The target was an ATP-cone domain-containing protein from a Candidatus Saccharibacteria bacterium.

Target sequence: MNEPHVLKRKTGQPEKFDALKLHSSIVAACLAVRAHDGEAHITAERVCRHVLDWLTTKSEVTSADIRRIAATHLSNYHSEAGYMYEHHSLMV

Starting minibinder sequence: MSRRRRRRRELREYKRRVRRLVRRLRRIPGITPYQIAAEVLYELRGFLHELDEEAIEELLDVVGSVDPEVEAEFKELIYAFFDFP

Predicted starting complex, target first:
Amino acid sequence: MNEPHVLKRKTGQPEKFDALKLHSSIVAACLAVRAHDGEAHITAERVCRHVLDWLTTKSEVTSADIRRIAATHLSNYHSEAGYMYEHHSLMV
Amino acid sequence: MSRRRRRRRELREYKRRVRRLVRRLRRIPGITPYQIAAEVLYELRGFLHELDEEAIEELLDVVGSVDPEVEAEFKELIYAFFDFP
């Protein structure tokens, strides 16, 4: 079974891709720009679909890669949300 | 003034704003803790880029001092925003 693995920025450890965590992160980004809750969830579903499509040929990606791709698609719905999502990670 | 000192001043101001916001919003009939947490996230939007884990914990403490259910929802939202790739 070919499931993509995600290298986390904090630890560098591979983890399985978690679509629910991505969905939740996109919802949070949408709420941060006052998108209505229903719109936030619809947008998150659409962005997640785009990320999953992008992942179909990948065996391993970084968390930064996923955030960048997700942010690109999120920007099509909410430009401010996409920018904030890409540029507000807790990388120290 | 140093960047660290300016950031601490801004955090203190946001803590006061967040406390007042939660107190105000929880009085609205029918409002849910999730809806209040979403408004807290919006209030912080211009400051999100300055947050580290310590600042987030301080904001969580402030929210929880007013309403623990809002704190739980806000914790989920803000960690979802920062922790997933």

All structures and effects described here were computed with a structural model and, however plausible, have not been verified by experiment.

## Design 1: L41V

Predicted affinity fell sharply with L41V, and the starting design remained the current lead. In the binder's second helix, L41 had rested against target A28 and A32, whereas the valine variant could not be placed reliably on the target. Such small alanines leave room for a partner's side chain, and the shorter, β-branched valine probably could not fill it.

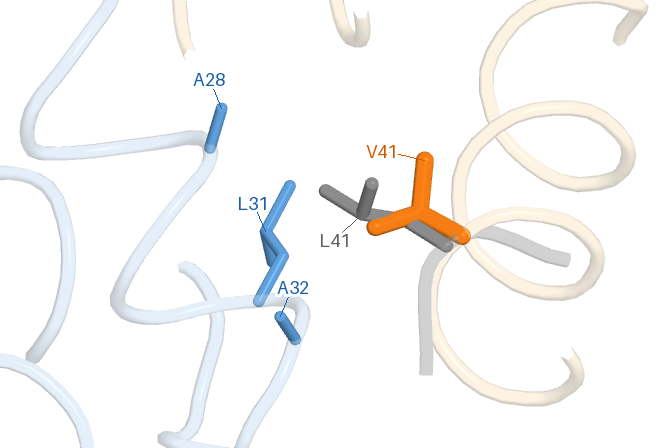
L41V beside target A28, L31 and A32, with the old side chain in gray, the new one in orange and target residues in blue. In every panel, a dashed line is a polar contact in that particular model; a bond that most other predictions lack is treated as absent in the text.

## Design 2: F81E+P85S

F81E+P85S was predicted to be strongly deleterious and was dropped. F81, in the binder's fourth helix, had lain among target A28, A29, M84 and H88, its backbone hydrogen-bonded to target R67, while the terminal P85 only grazed the surface. No dependable complex emerged for the variant. Putting a carboxylate in a largely nonpolar site was the likelier cause, although the changes were not separated.

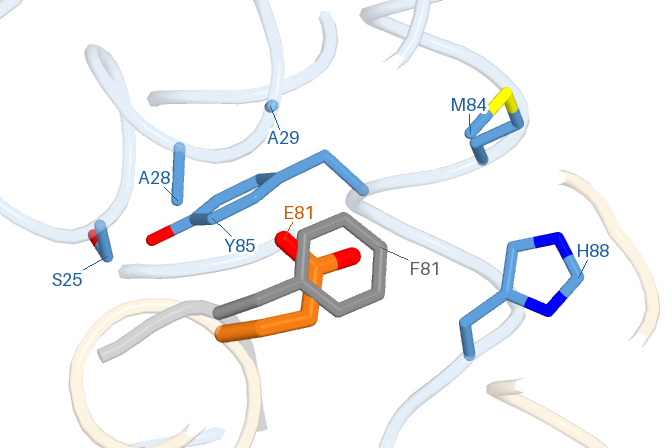
F81E near target A28, A29, M84 and H88, with the variant superimposed on the earlier design's pose.

## Design 3: D52N+F84Y

The design carrying D52N+F84Y was expected to be a stronger binder and became the current lead. In the binder's C-terminal tail, F84 had engaged target L22. Tyrosine extended this to target F17, K21 and I66, and its backbone hydrogen-bonded to target R67. Binder loop residue 52 stayed peripheral, brushing target M91 as well as L90. The broader seating of the tail offered a plausible explanation, but neither change was tested alone.

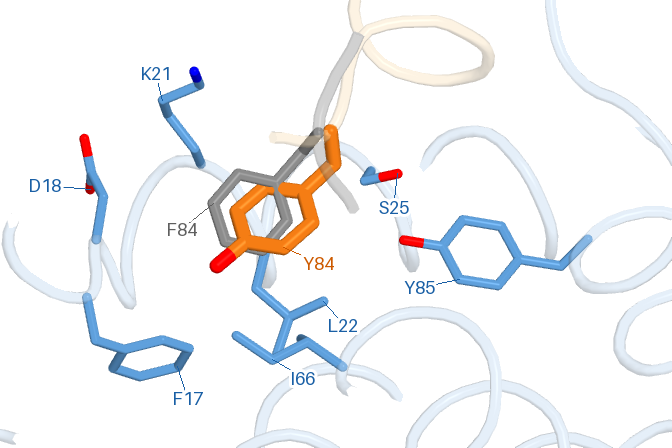
F84Y among target F17, K21, L22 and I66.

## Design 4: L41A+L77I+P85F

L41A+L77I+P85F caused a steep fall in predicted affinity and was not kept. Binder L41 had covered target A28 and A32, L77 in the fourth helix had met target L31, and P85 had leaned on target S63. The variant's binding mode was unresolved. Shortening L41 echoed design 1, though the altered branching at 77 or the terminal ring could also have contributed.

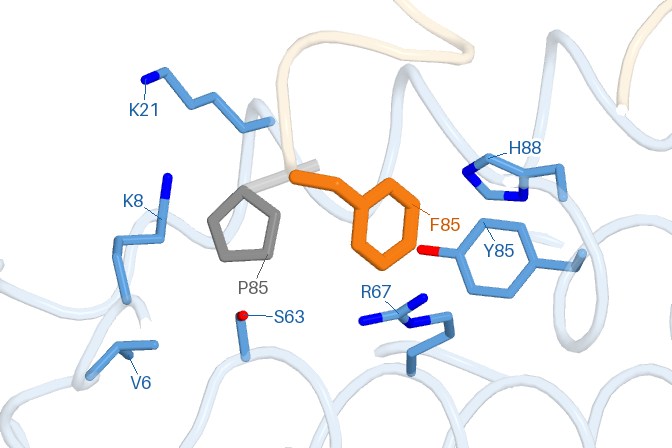
P85F with nearby target residues, including K21, S63, R67 and Y85.

## Design 5: L51M

L51M was predicted to be beneficial and joined the current lead. In the loop after the binder's second helix, leucine had only skimmed target L90. Methionine settled against it and formed a main-chain hydrogen bond with target M91, while binder L48 gained contact with target H88. The flexible, unbranched side chain may have let this loop lie closer along the target's C-terminal segment.

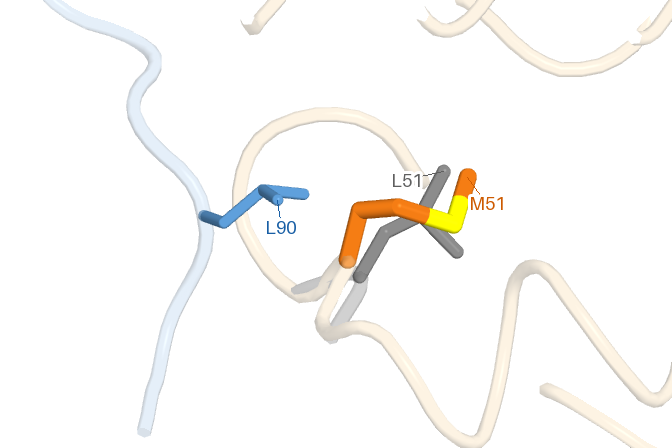
L51M next to target L90.

## Design 6: E39I

With E39I, the design was expected to be a weaker binder, so glutamate stayed. E39, in the binder's second helix, had formed a salt bridge with target R34, whereas isoleucine made no persistent contact. The lost ion pair may have mattered, but so may placing a hydrophobic, β-branched residue at a helical position better suited to a long, polar one.

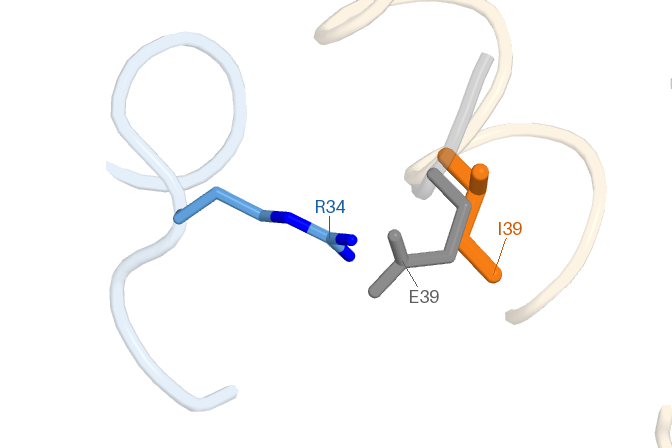
E39I opposite target R34.

## Design 7: M51F+A80K+F82V

M51F+A80K+F82V was predicted to be severely deleterious and was discarded. Binder M51 had engaged target L90 and M91. In the fourth helix, A80 had sat against target S24 with a backbone hydrogen bond to S25, and F82 had spanned target H88, S89 and L90. The model found no convincing arrangement for the variant. Crowding at 51 or 80 and lost surface at 82 were all possible causes.

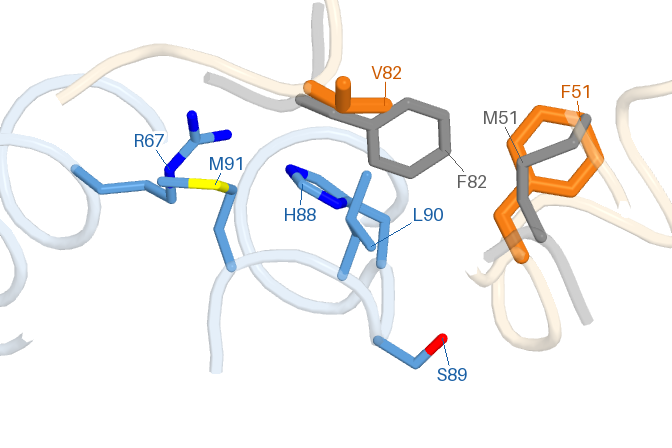
F82V and M51F near target R67, H88, S89, L90 and M91.

## Design 8: F81P

Predicted affinity dropped markedly with F81P, leaving the current lead unchanged. Binder F81 had contacted target A28, A29, M84, Y85 and H88 and hydrogen-bonded through its backbone to target R67. With proline, the binder's position became uncertain. Proline lacks both the ring's reach and an amide hydrogen, so it probably emptied the site and disturbed the end of the helix.

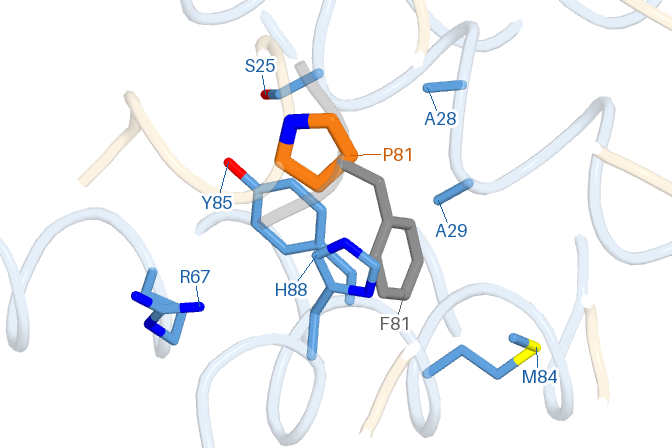
F81P amid target A28, A29, R67, M84, Y85 and H88.

## Design 9: A38E

A38E was expected to give a much weaker binder and was set aside. Glutamate still touched target L31 from the second helix, as alanine had. However, binder L77 lost its contact with L31, and binder Y34 lost its hydrogen bond to target D37. A larger, charged side chain against this leucine seemed to push neighboring binder residues away.

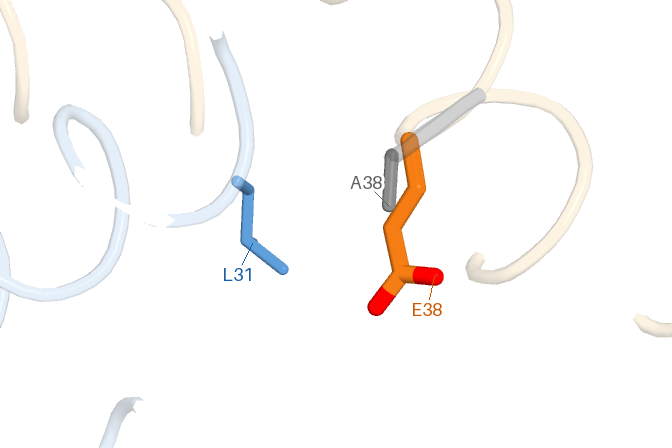
A38E against target L31.

## Design 10: I28E+Y34R+P85S

Predicted affinity rose with I28E+Y34R+P85S, and all three changes entered the current lead. Binder P85 had rested on target S63 and I66. Serine instead lay against target R67 and S89 and hydrogen-bonded to the backbone of L90, while binder D83 gained a backbone hydrogen bond to R67.

In the second helix, arginine at 34 gave up tyrosine's hydrogen bond to target D37 and only glanced off target V27 and L31. Binder loop residue 28 had no lasting contact in either form. A more flexible, better anchored tail was a reasonable interpretation, though the serine's share was not isolated.

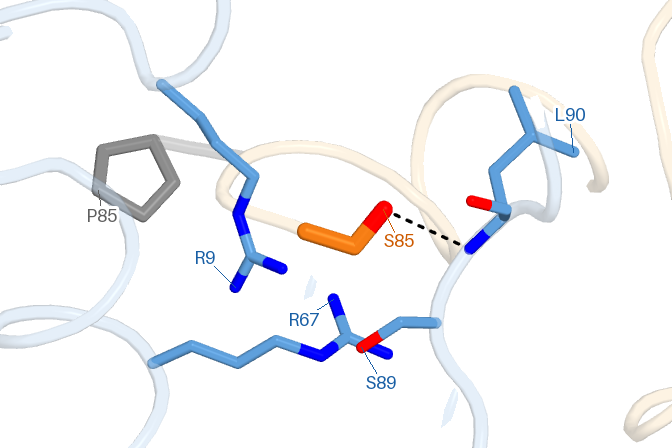
P85S near target R67, S89 and L90, with the old binder superimposed on the new pose.

## Design 11: F82V

On its own, F82V was predicted to be highly deleterious, and phenylalanine was retained. Binder F82 had covered target H88, S89 and L90, but valine reached only H88. Binder M51 also lost target L90 and M91, and binder A80 lost its hydrogen bond to target S25. New contacts from binder Y42, R45 and L48 did not compensate. A large ring here appeared to help hold the target's C-terminal segment against the binder's loop.

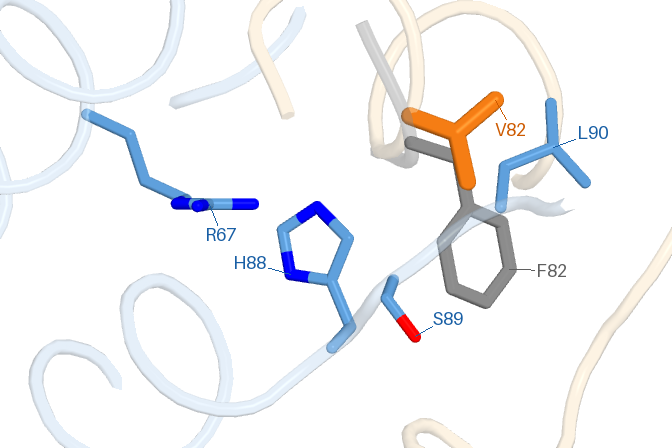
F82V beside target R67, H88, S89 and L90.

## Design 12: R7Y+H49N+Y84I

R7Y+H49N+Y84I lowered predicted affinity and was not adopted. Binder Y84 had contacted target K21, L22, S63, I66 and R67 and hydrogen-bonded to the backbone of D18, whereas isoleucine merely brushed target L90. Binder residue 7, in the first helix, and loop residue 49 contributed little contact before or after. Binder L48, M51 and A80 also lost interactions. Displacement of the tail may have been responsible, with the other changes not excluded.

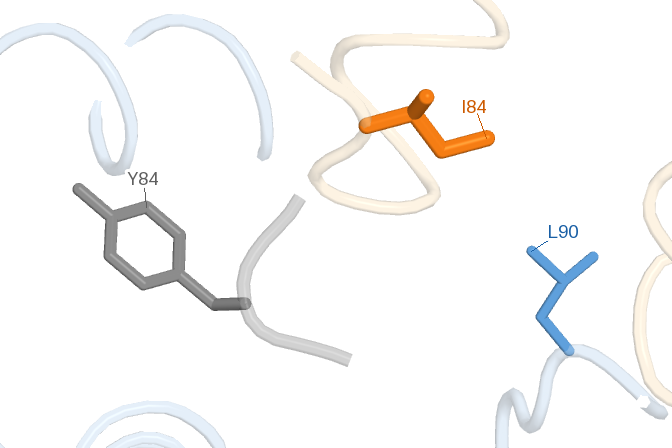
Y84I and target L90, with the old binder overlaid on the new pose.

## Design 13: R45M+E50D+F81M

The R45M+E50D+F81M design was expected to be a far weaker binder and was abandoned. Methionine at 81 kept target A29, M84 and H88 but lost A28, and its backbone hydrogen bond moved from target R67 to H88. Binder L41, L77 and A80 each lost a contact too. Closer contacts from binder M45 to target E80 and M84, and from binder D50 to target M91, did not offset this. Although confounded, the result suggested that position 81 needed a ring's shape as well as hydrophobicity.

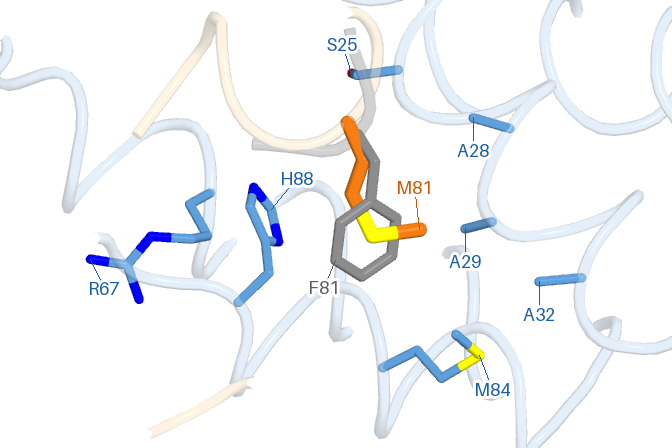
F81M among target A28, A29, R67, M84 and H88.

## Design 14: R34Y+D83G

R34Y+D83G was predicted to be neutral, and the current lead stood. Tyrosine at binder position 34 restored the hydrogen bond to target D37. Glycine in the tail lost D83's salt bridge with target K21, but kept the backbone hydrogen bond to target R67 and added one to target Y85. Either the effects offset each other or neither side chain mattered much.

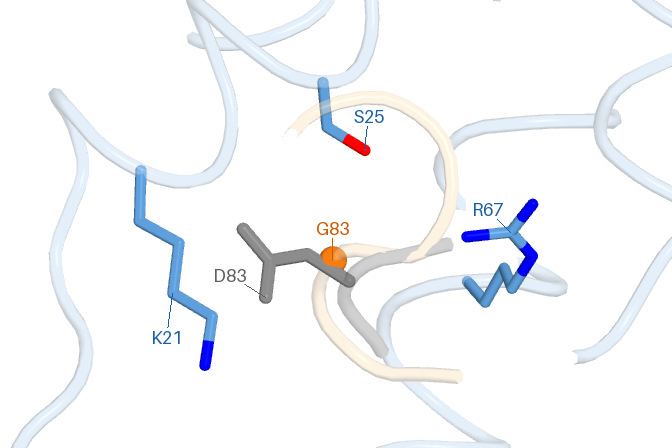
D83G near target K21, S25 and R67.

## Design 15: E39R+E50L

Predicted affinity was essentially unchanged by E39R+E50L, which was not carried forward. Arginine at binder position 39 replaced the salt bridge to target R34 with a nearby like charge, while binder residue 50 remained only lightly in touch with target M91. Unless the leucine masked a loss, the ion pair was dispensable. The cost of isoleucine in design 6 may therefore have reflected its shape or hydrophobicity.

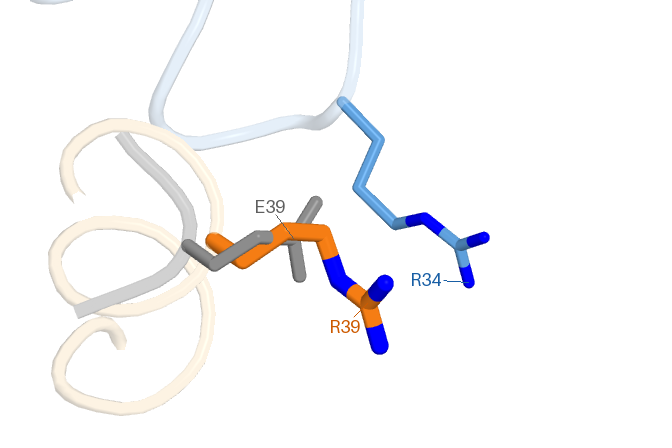
E39R facing target R34.

## Design 16: R7F+F82Y+Y84Q

R7F+F82Y+Y84Q was expected to bind about as well as the current lead and did not replace it. Tyrosine at 82 preserved the contacts with target H88, S89 and L90, and phenylalanine at 7 made no stable contact. Glutamine at 84 traded the ring's interactions for contacts with target S25, R67 and Y85, hydrogen-bonding to R67 and to the backbones of L22 and Y85. These bonds may have provided an alternative anchor that isoleucine could not.

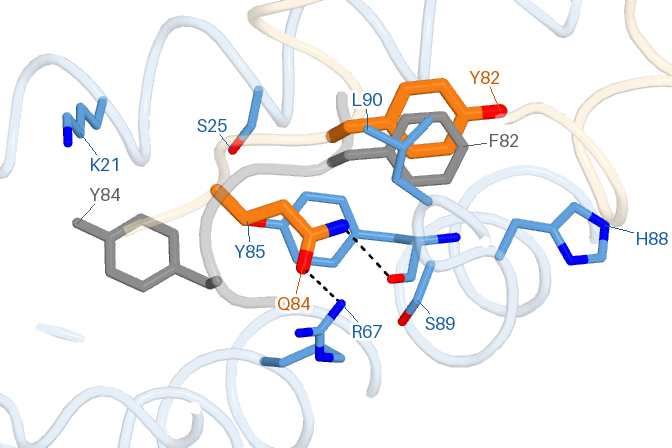
Y84Q and F82Y with target S25, R67, Y85, H88, S89 and L90.

## Design 17: A38L+I56A+F82Y

A large fall in predicted affinity followed A38L+I56A+F82Y, and the changes were dropped. Leucine at 38 still met target L31, but alanine at 56, in the third helix, lost a marginal contact with target L90, and Y82 retained only target H88. Binder L41, L48 and M51 lost target A28, H88 and L90, respectively. Since F82Y had been tolerated in design 16, crowding at 38 or a cavity at 56 seemed the likelier cause.

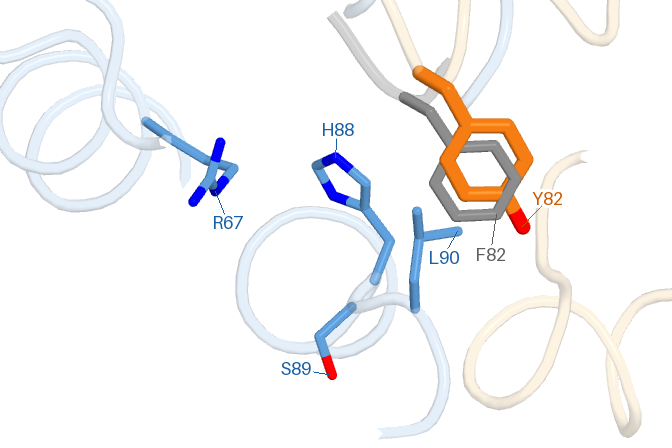
F82Y near target R67, H88, S89 and L90.

## Preferences of the target

Design 10 was the best overall, carrying I28E+Y34R+L51M+D52N+F84Y+P85S. Its interface was modelled with confidence, and it was expected to be a much stronger binder than the starting design.

Final sequence: MSRRRRRRRELREYKRRVRRLVRRLRREPGITPRQIAAEVLYELRGFLHEMNEEAIEELLDVVGSVDPEVEAEFKELIYAFFDYS

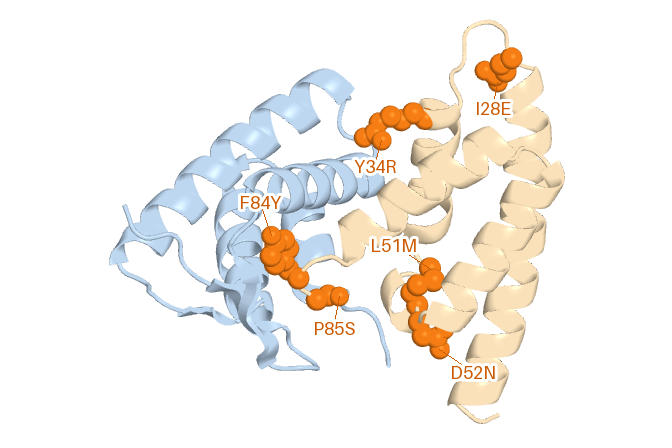
The final complex, with the target in pale blue, the binder in pale orange and side chains that differ from the start as orange spheres.

The predictions favored a close nonpolar fit along the target helix bearing A28, A29, L31 and A32. On the binder, this meant a small residue at 38, leucine at 41 and phenylalanine at 81, with L77 and A80 alongside. The target's H88–M91 segment was best served by an aromatic ring at binder position 82 and a flexible methionine at 51.

In the binder's tail, the predictions favored residues able to hydrogen-bond near target L22, R67 and L90: tyrosine or possibly glutamine at 84, and serine at 85, although these were only tested in combination. The salt bridges to target K21 and R34 appeared less important than shape. The changes to avoid, on these predictions, were enlarging 38, shortening 41, removing the ring at 81 or 82, and placing isoleucine at 39 or probably 84.